Interviewer: The target is the bacterial immunity protein Imm1: MDRYQEIWVEGPNDQSLCALINGEVGWLMYLRHKGDTGFSSRNPDYVGAADAEIDYMLNNGQQDWYPASWALPLTLVNQALDYFRSTGTVPPFITWHDDSGD

The starting nanobody, numbered sequentially along its chain, is: QVQLQESGGGLVQAGGSLRLSCAASGNAPPIKTMGWYRQAPGKEREFVAAISISGNTRYADSVKGRFTISRDNAKNTVYLQMNSLKPEDTAVYYCASFITRYWGQGTQVTVSS

Predicted complex (target, then binder):
């Protein structure tokens, strides 16, 4: 029922952290400001199939999917959300990819 | 700021073709899943097609074999090639990406018999 979640946390200086959750995993996106191409999470401990993907459902009805190697355990996703809620700064324990150059 | 703009809609006879474009403005192109959705009058918005960052595609059953989604990273543009159009394809077509977070104005496609 709550398999899919989309969570946004807004920071005090227009930054935001988004989590897309599918069950026991999630994908994180850090935005420095509205319209930023941003930074997205990677899982350096991923050991599954290289071409596996995980789908997500956004609140507005969009369906997204991204490599499974980009998804993190839900516990780490929650830790990142909590960190950003308390500090307003990018969680340092997440491996981030700078999406602006892609 | 990244913004998406749909274009390429129009009036076409059944059996005809149209090519829709979704152009990203601003900085580097969105590297997220890009999708096309459509909404006919009195109906809910429905998924049409999407392309992932790796180039994998998904299609609604109603358009498989007739529509093709593609992207041109050099032009920051995603295309929807619509062939063998039917009156049932009449709708406003929207493109979307994670970053936009809400729907734009879309582009009208009208297929006459």
């Amino acid at each position: 029922m709550d398999r899919y979640q989309e969570i946004w946390v807004e920071g005090p200086n227009d930054q935001s952290l988004c989590a897309l959750i599918n069950g026991e995993v999630g994908w994180l996106m850090y935005l420095r400001h509205k319209g930023d191409t941003g930074f997205s999470s990677r899982n350096p401990d991923y050991v599954g199939a290289a071409d596996a993907e995980i789908d997500y459902m956004l609140n507005n009805g969009q369906q997204d999917w991204y490599p499974a190697s980009w998804a993190l355990p839900l516990t780490l996703v929650n830790q990142a959300l909590d960190y950003f809620r308390s500090t307003g700064t990018v969680p340092p324990f997440i491996t981030w990819h700078d999406d602006s150059g892609d | 700021q990244v913004q998406l703009q749909e274009s390429g809609g129009g009036l076409v006879q059944a059996g005809g073709s149209l090519r829709l474009s979704c152009a990203a403005s601003g900085n580097a192109p969105p590297i997220k899943t890009m999708g096309w959705y459509r909404q006919a009058p009195g109906k809910e918005r429905e998924f049409v097609a999407a392309i992932s960052i790796s180039g994998n595609t998904r299609y609604a059953d109603s358009v498989k074999g007739r529509f093709t989604i593609s992207r041109d990273n050099a032009k920051n543009t995603v295309y929807l090639q619509m062939n063998s159009l039917k009156p049932e394809d009449t709708a406003v077509y929207y493109c979307a990406s994670f970053i936009t977070r809400y729907w734009g104005q879309g582009t009208q496609v009208t297929v006459s018999s």

Designer: Every structure and outcome here is a prediction, with no binding measurements behind it.

Interviewer: Is N56S, in the nanobody's CDR2, predicted to be neutral for binding?

Designer: Yes, about neutral. Asparagine hydrogen-bonds to target E53, and serine bonds to target W65 instead, plausibly an even trade. The starting design remains the baseline.

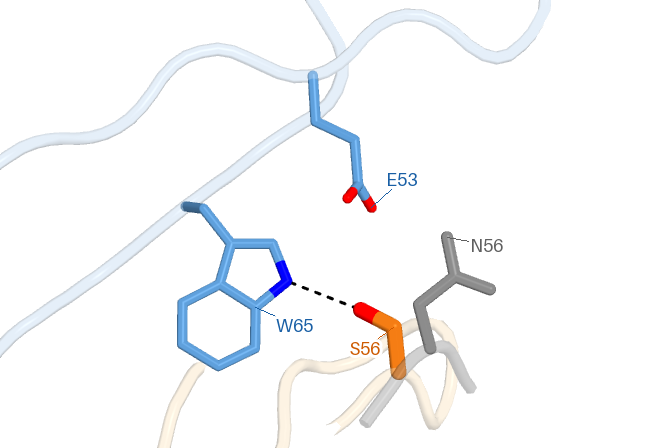
N56S beside target E53 and W65, with the old side chain gray, the new one orange and target residues blue, as in all close-ups. The close-ups each come from a single predicted structure, whose polar contacts are dashed; some don't hold up in repeat predictions, and the text doesn't count them.

Interviewer: Is predicted binding better after T100L in CDR3, or not?

Designer: It's worse, so threonine stays. It grazes target Q62, whereas leucine finds no lasting partner. Binder T33 also loses target W65, and binder F98 loses target W27, suggesting a disturbance beyond the mutated site.

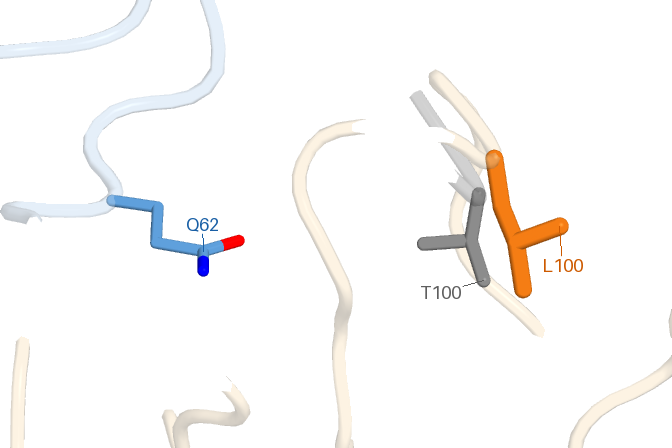
T100L near target Q62.

Interviewer: How does K32H/I99Y, in CDR1 and CDR3, change predicted binding?

Designer: It boosts it, giving a new baseline. Histidine keeps lysine's packing against target W27 and Y66, but gives up the M29 contact, D99 salt bridge and T37 backbone bond. Tyrosine rests against target T37, as isoleucine does, and adds a hydrogen bond to its backbone. That may compensate, though neither mutation can be credited separately.

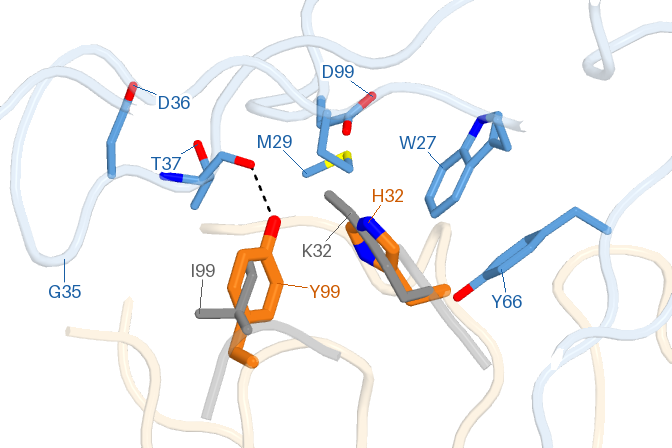
K32H/I99Y among target W27, M29, T37, Y66 and D99.

Interviewer: Is N56F/R58A in CDR2 neutral in the model?

Designer: No, it's very detrimental, leaving no reliable binding arrangement, and is dropped. In the baseline, N56 hydrogen-bonds to target E53 and R58 lies against target W65. Phenylalanine cannot make that bond and alanine has little reach, so either could be responsible.

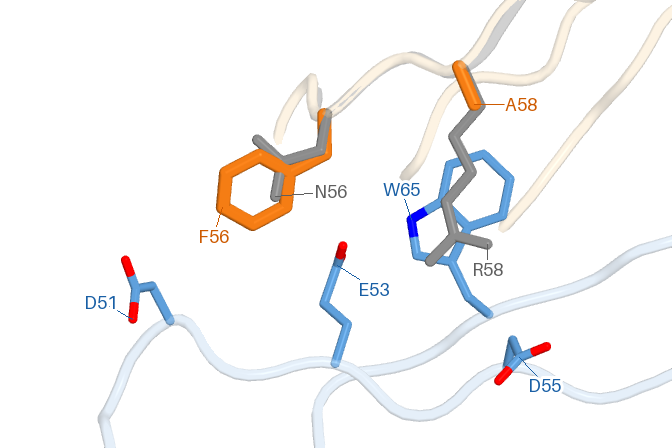
N56F/R58A overlaid on the baseline pose, near target E53 and W65.

Interviewer: Is binding expected to improve with T33R/Y99F, or not?

Designer: It's far worse, with no convincing placement, so we keep the baseline. T33 in CDR1 fits against target D64 and W65, bonding to the latter's backbone, where arginine may be too long. Phenylalanine also removes the hydroxyl from Y99, the binder's partner for target T37.

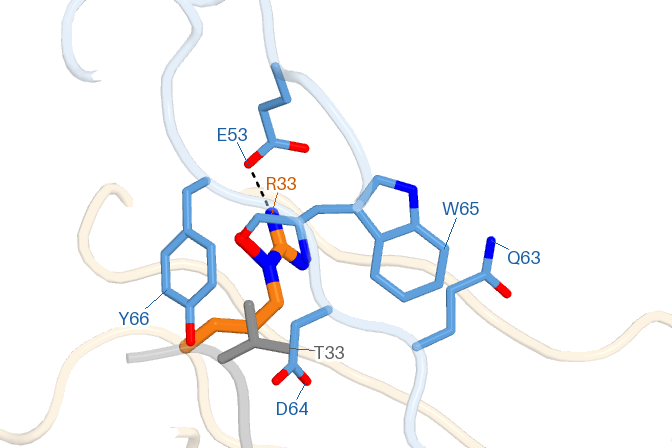
T33R near target D64, W65 and Y66.

Interviewer: What does S52T in CDR2 do to computed binding?

Designer: It strengthens it and joins the baseline. Threonine preserves serine's hydrogen bond to target E53 and contact with W65, and now nestles against E53 too. Binder R58 gains a salt bridge to E53, while binder F47 shifts from target Q63 to W65. The added methyl probably makes this patch snugger.

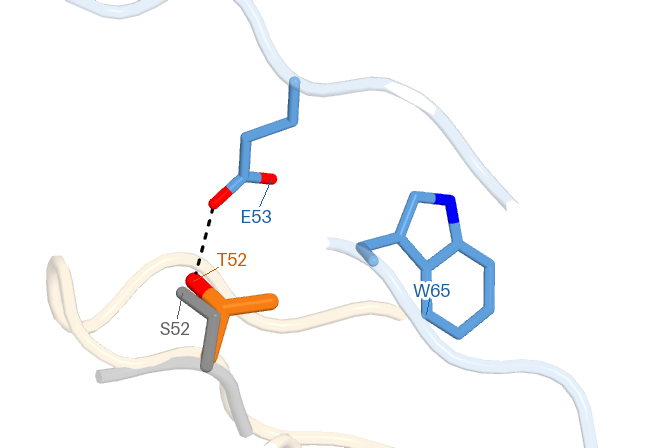
S52T with target E53 and W65.

Interviewer: Is A96L/R101S in CDR3 a neutral change for predicted binding?

Designer: No, it's severely detrimental and is discarded, as the complex becomes uncertain. A96 sits against target Q62, and R101 lies along target W8. Leucine may crowd the first site, or serine may leave the second uncovered.

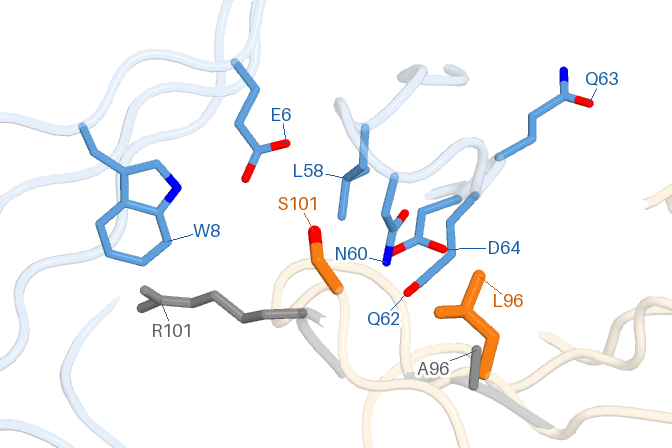
A96L/R101S overlaid on the baseline pose, near target W8 and Q62.

Interviewer: Does the model favor S54F in CDR2, or not?

Designer: It's much worse, without a dependable fit, so serine stays for this step. Its hydrogen bond to target E53 is one phenylalanine cannot make, and the ring may lack room among its present neighbors.

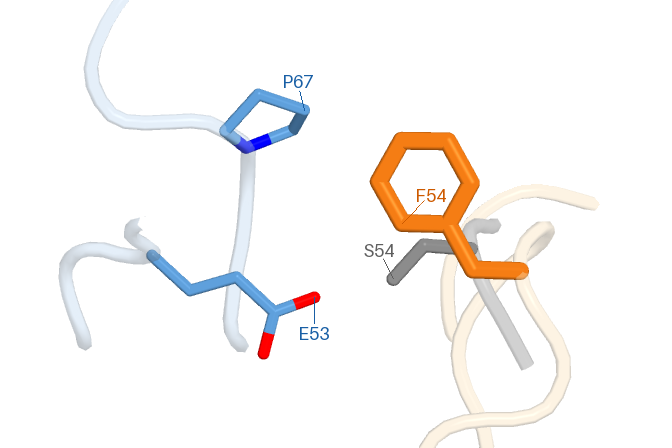
S54F overlaid on the baseline pose, near target E53 and P67.

Interviewer: Briefly, how does S97A in CDR3 affect predicted binding?

Designer: It erodes it sharply, leaving the docking unresolved, and isn't kept. S97 bonds to target Q62 through its backbone, which alanine could also do, so the contacts don't explain this. Perhaps the hydroxyl supports the loop's shape.

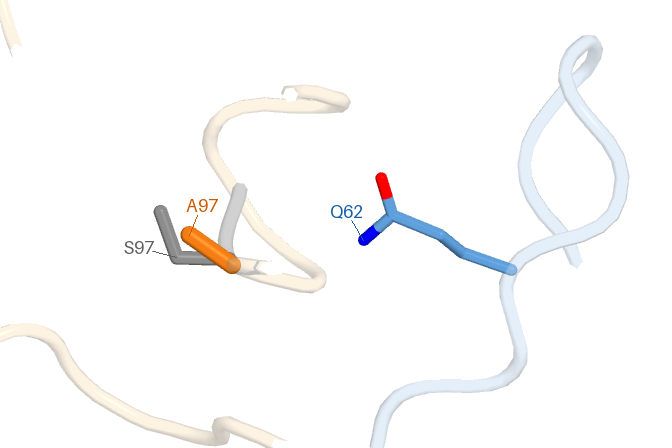
S97A overlaid on the baseline pose, near target Q62.

Interviewer: On the current baseline, is T100L computed to be neutral?

Designer: No, it's far worse, with no trustworthy complex, and is dropped again. T100 only brushes target N60 and Q62, so it may matter more for shaping CDR3 than for touching the target.

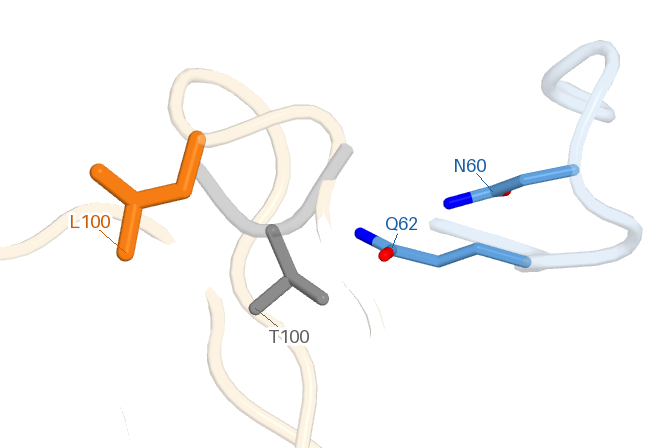
T100L near target N60 and Q62.

Interviewer: Is predicted binding better with T33R alone, or not?

Designer: It's far worse, and threonine stays. The model cannot settle on a pose, so arginine is damaging even without Y99F. Despite the negative charge on target D64, this spot seems to need a compact residue that bonds to the target's W65 backbone.

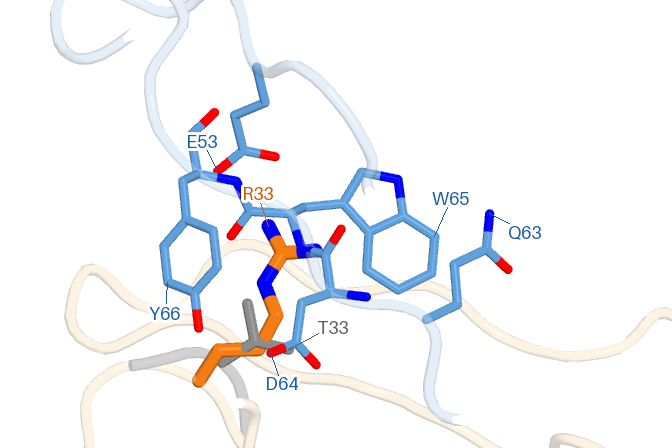
T33R overlaid on the baseline pose, near target D64 and W65.

Interviewer: How does T52N/A96V alter expected binding?

Designer: It weakens it greatly, with no credible arrangement, so the baseline stands. Asparagine may spoil threonine's fit against target E53 and W65, while valine adds bulk beside target Q62. Both enlargements of A96 come with another mutation, so crowding there is only a suspicion.

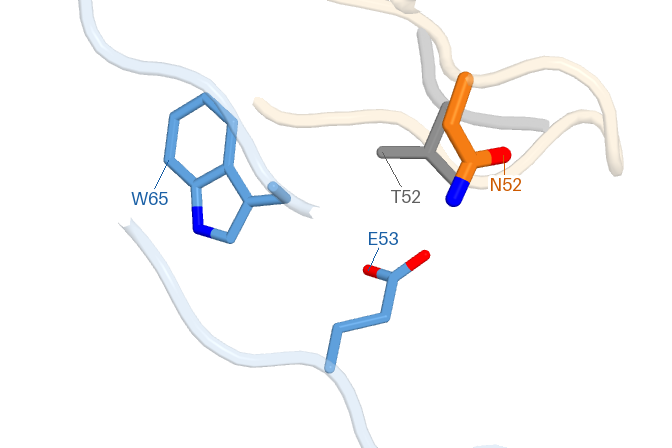
T52N overlaid on the baseline pose, near target E53 and W65.

Interviewer: Is R101K neutral as far as predicted binding goes?

Designer: No, it's strongly detrimental, and arginine stays. Lysine loses the contact with target W8 and merely skims N60. Since the charge is unchanged, arginine's flat guanidinium group, well suited to an aromatic ring, is probably what counts.

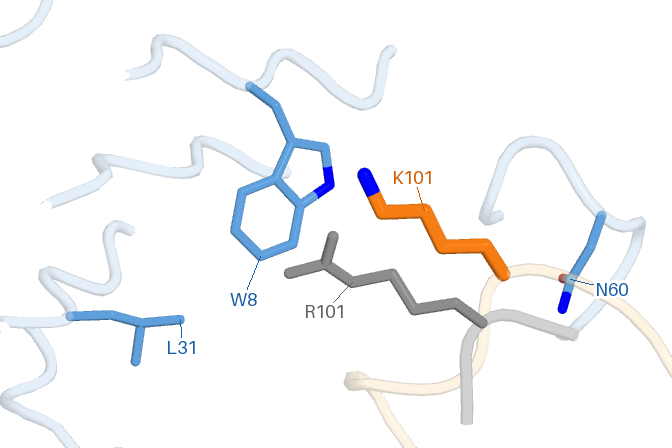
R101K with target W8 and N60.

Interviewer: Is modelled binding better after S54F/N56A, or not?

Designer: Better, yes, and this becomes the baseline. Both hydrogen bonds to target E53 go, but F54 spreads against target D51, E53 and P67, while A56 hardly reaches E53. Since S54F alone fares badly, shrinking residue 56 may make room for the ring. There is no result for N56A alone.

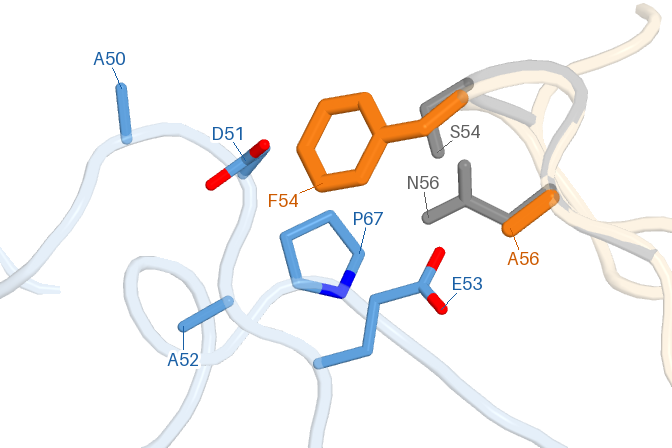
S54F/N56A beside target D51, E53 and P67.

Interviewer: What is the predicted effect of R101L?

Designer: It erodes binding heavily, leaving the placement in doubt, and is discarded. Here R101 leans on target W8 and bonds through its backbone to target N60. A short hydrophobic side chain apparently cannot substitute, again pointing to the guanidinium.

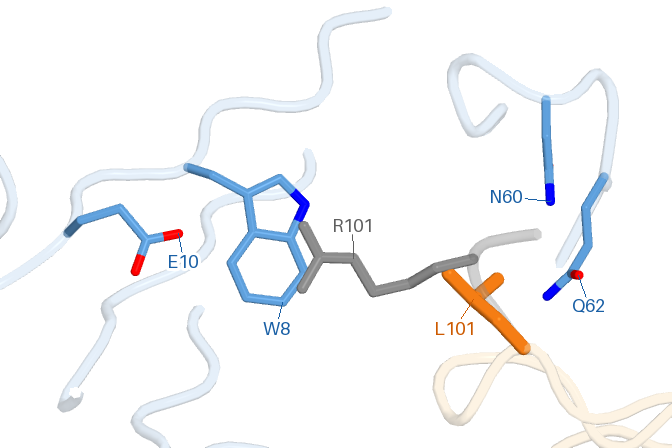
R101L near target W8 and N60.

Interviewer: Is A28I in CDR1 expected to be neutral?

Designer: No, it's beneficial and is carried forward, although neither residue holds a steady target contact. Binder I31 gains target W27, H32 hydrogen-bonds to target Y66, and F98 reaches target L58. Meanwhile, binder S97 and Y99 lose their bonds to target Q62 and T37. The benefit looks indirect, perhaps through loop shape.

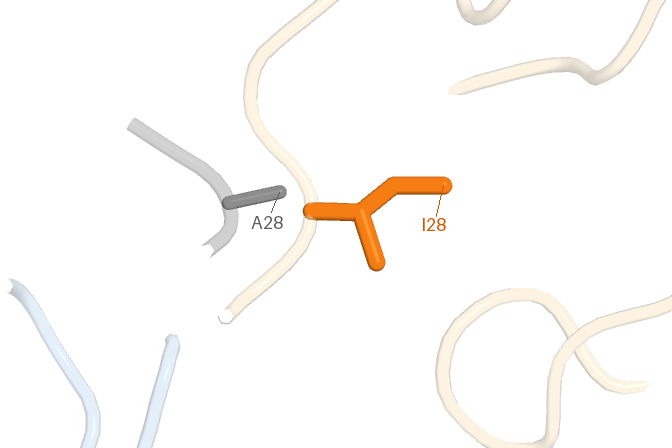
A28I, with no target residue close enough to draw.

Interviewer: Is predicted binding better after S97T/R101L, or not?

Designer: It's far worse, with no well-defined complex, so the baseline holds. S97 has only a glancing contact with target Q62, but R101 still rests on target W8. R101L is very harmful alone, so this says little about threonine.

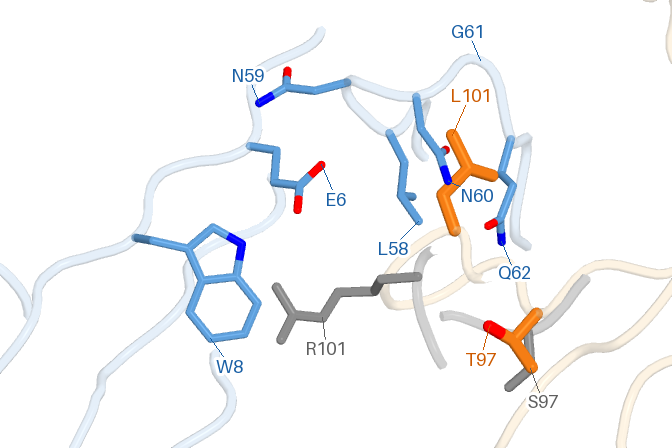
S97T/R101L overlaid on the baseline pose, near target W8, N60 and Q62.

Interviewer: Which design is best overall?

Designer: The one carrying A28I/K32H/S52T/S54F/N56A/I99Y. It is predicted to bind far better than the start, with a confidently modelled interface.

Its sequence is: QVQLQESGGGLVQAGGSLRLSCAASGNIPPIHTMGWYRQAPGKEREFVAAITIFGATRYADSVKGRFTISRDNAKNTVYLQMNSLKPEDTAVYYCASFYTRYWGQGTQVTVSS

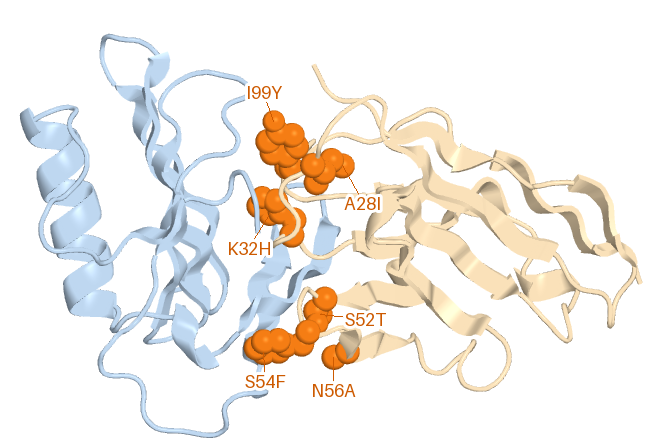
The final complex, with the target pale blue, the binder pale orange and the mutated side chains as orange spheres.

Interviewer: What does this target want from a binder?

Designer: The predictions favor covering its hydrophobic strand surface. Binder F98, never varied here, contacts target W8, C18, L20, W27, M29 and L58. Arginine at binder 101 covers W8, while binder I31 and H32 meet target W27 and Y66 respectively.

Along target Q62 to W65, they favor compact T33 and probably a small residue at 96, alongside framework Y37, F47 and W103. Around target E53, W65 and P67, they favor threonine at binder 52, with R58 supplying a salt bridge, and phenylalanine at 54 when paired with alanine at 56.

Away from the close contacts, the model prefers isoleucine at binder 28, serine at 97 and threonine at 100. It argues against arginine at 33, alanine at 97, leucine at 100, lysine or leucine at 101, and phenylalanine at 54 while asparagine remains at 56.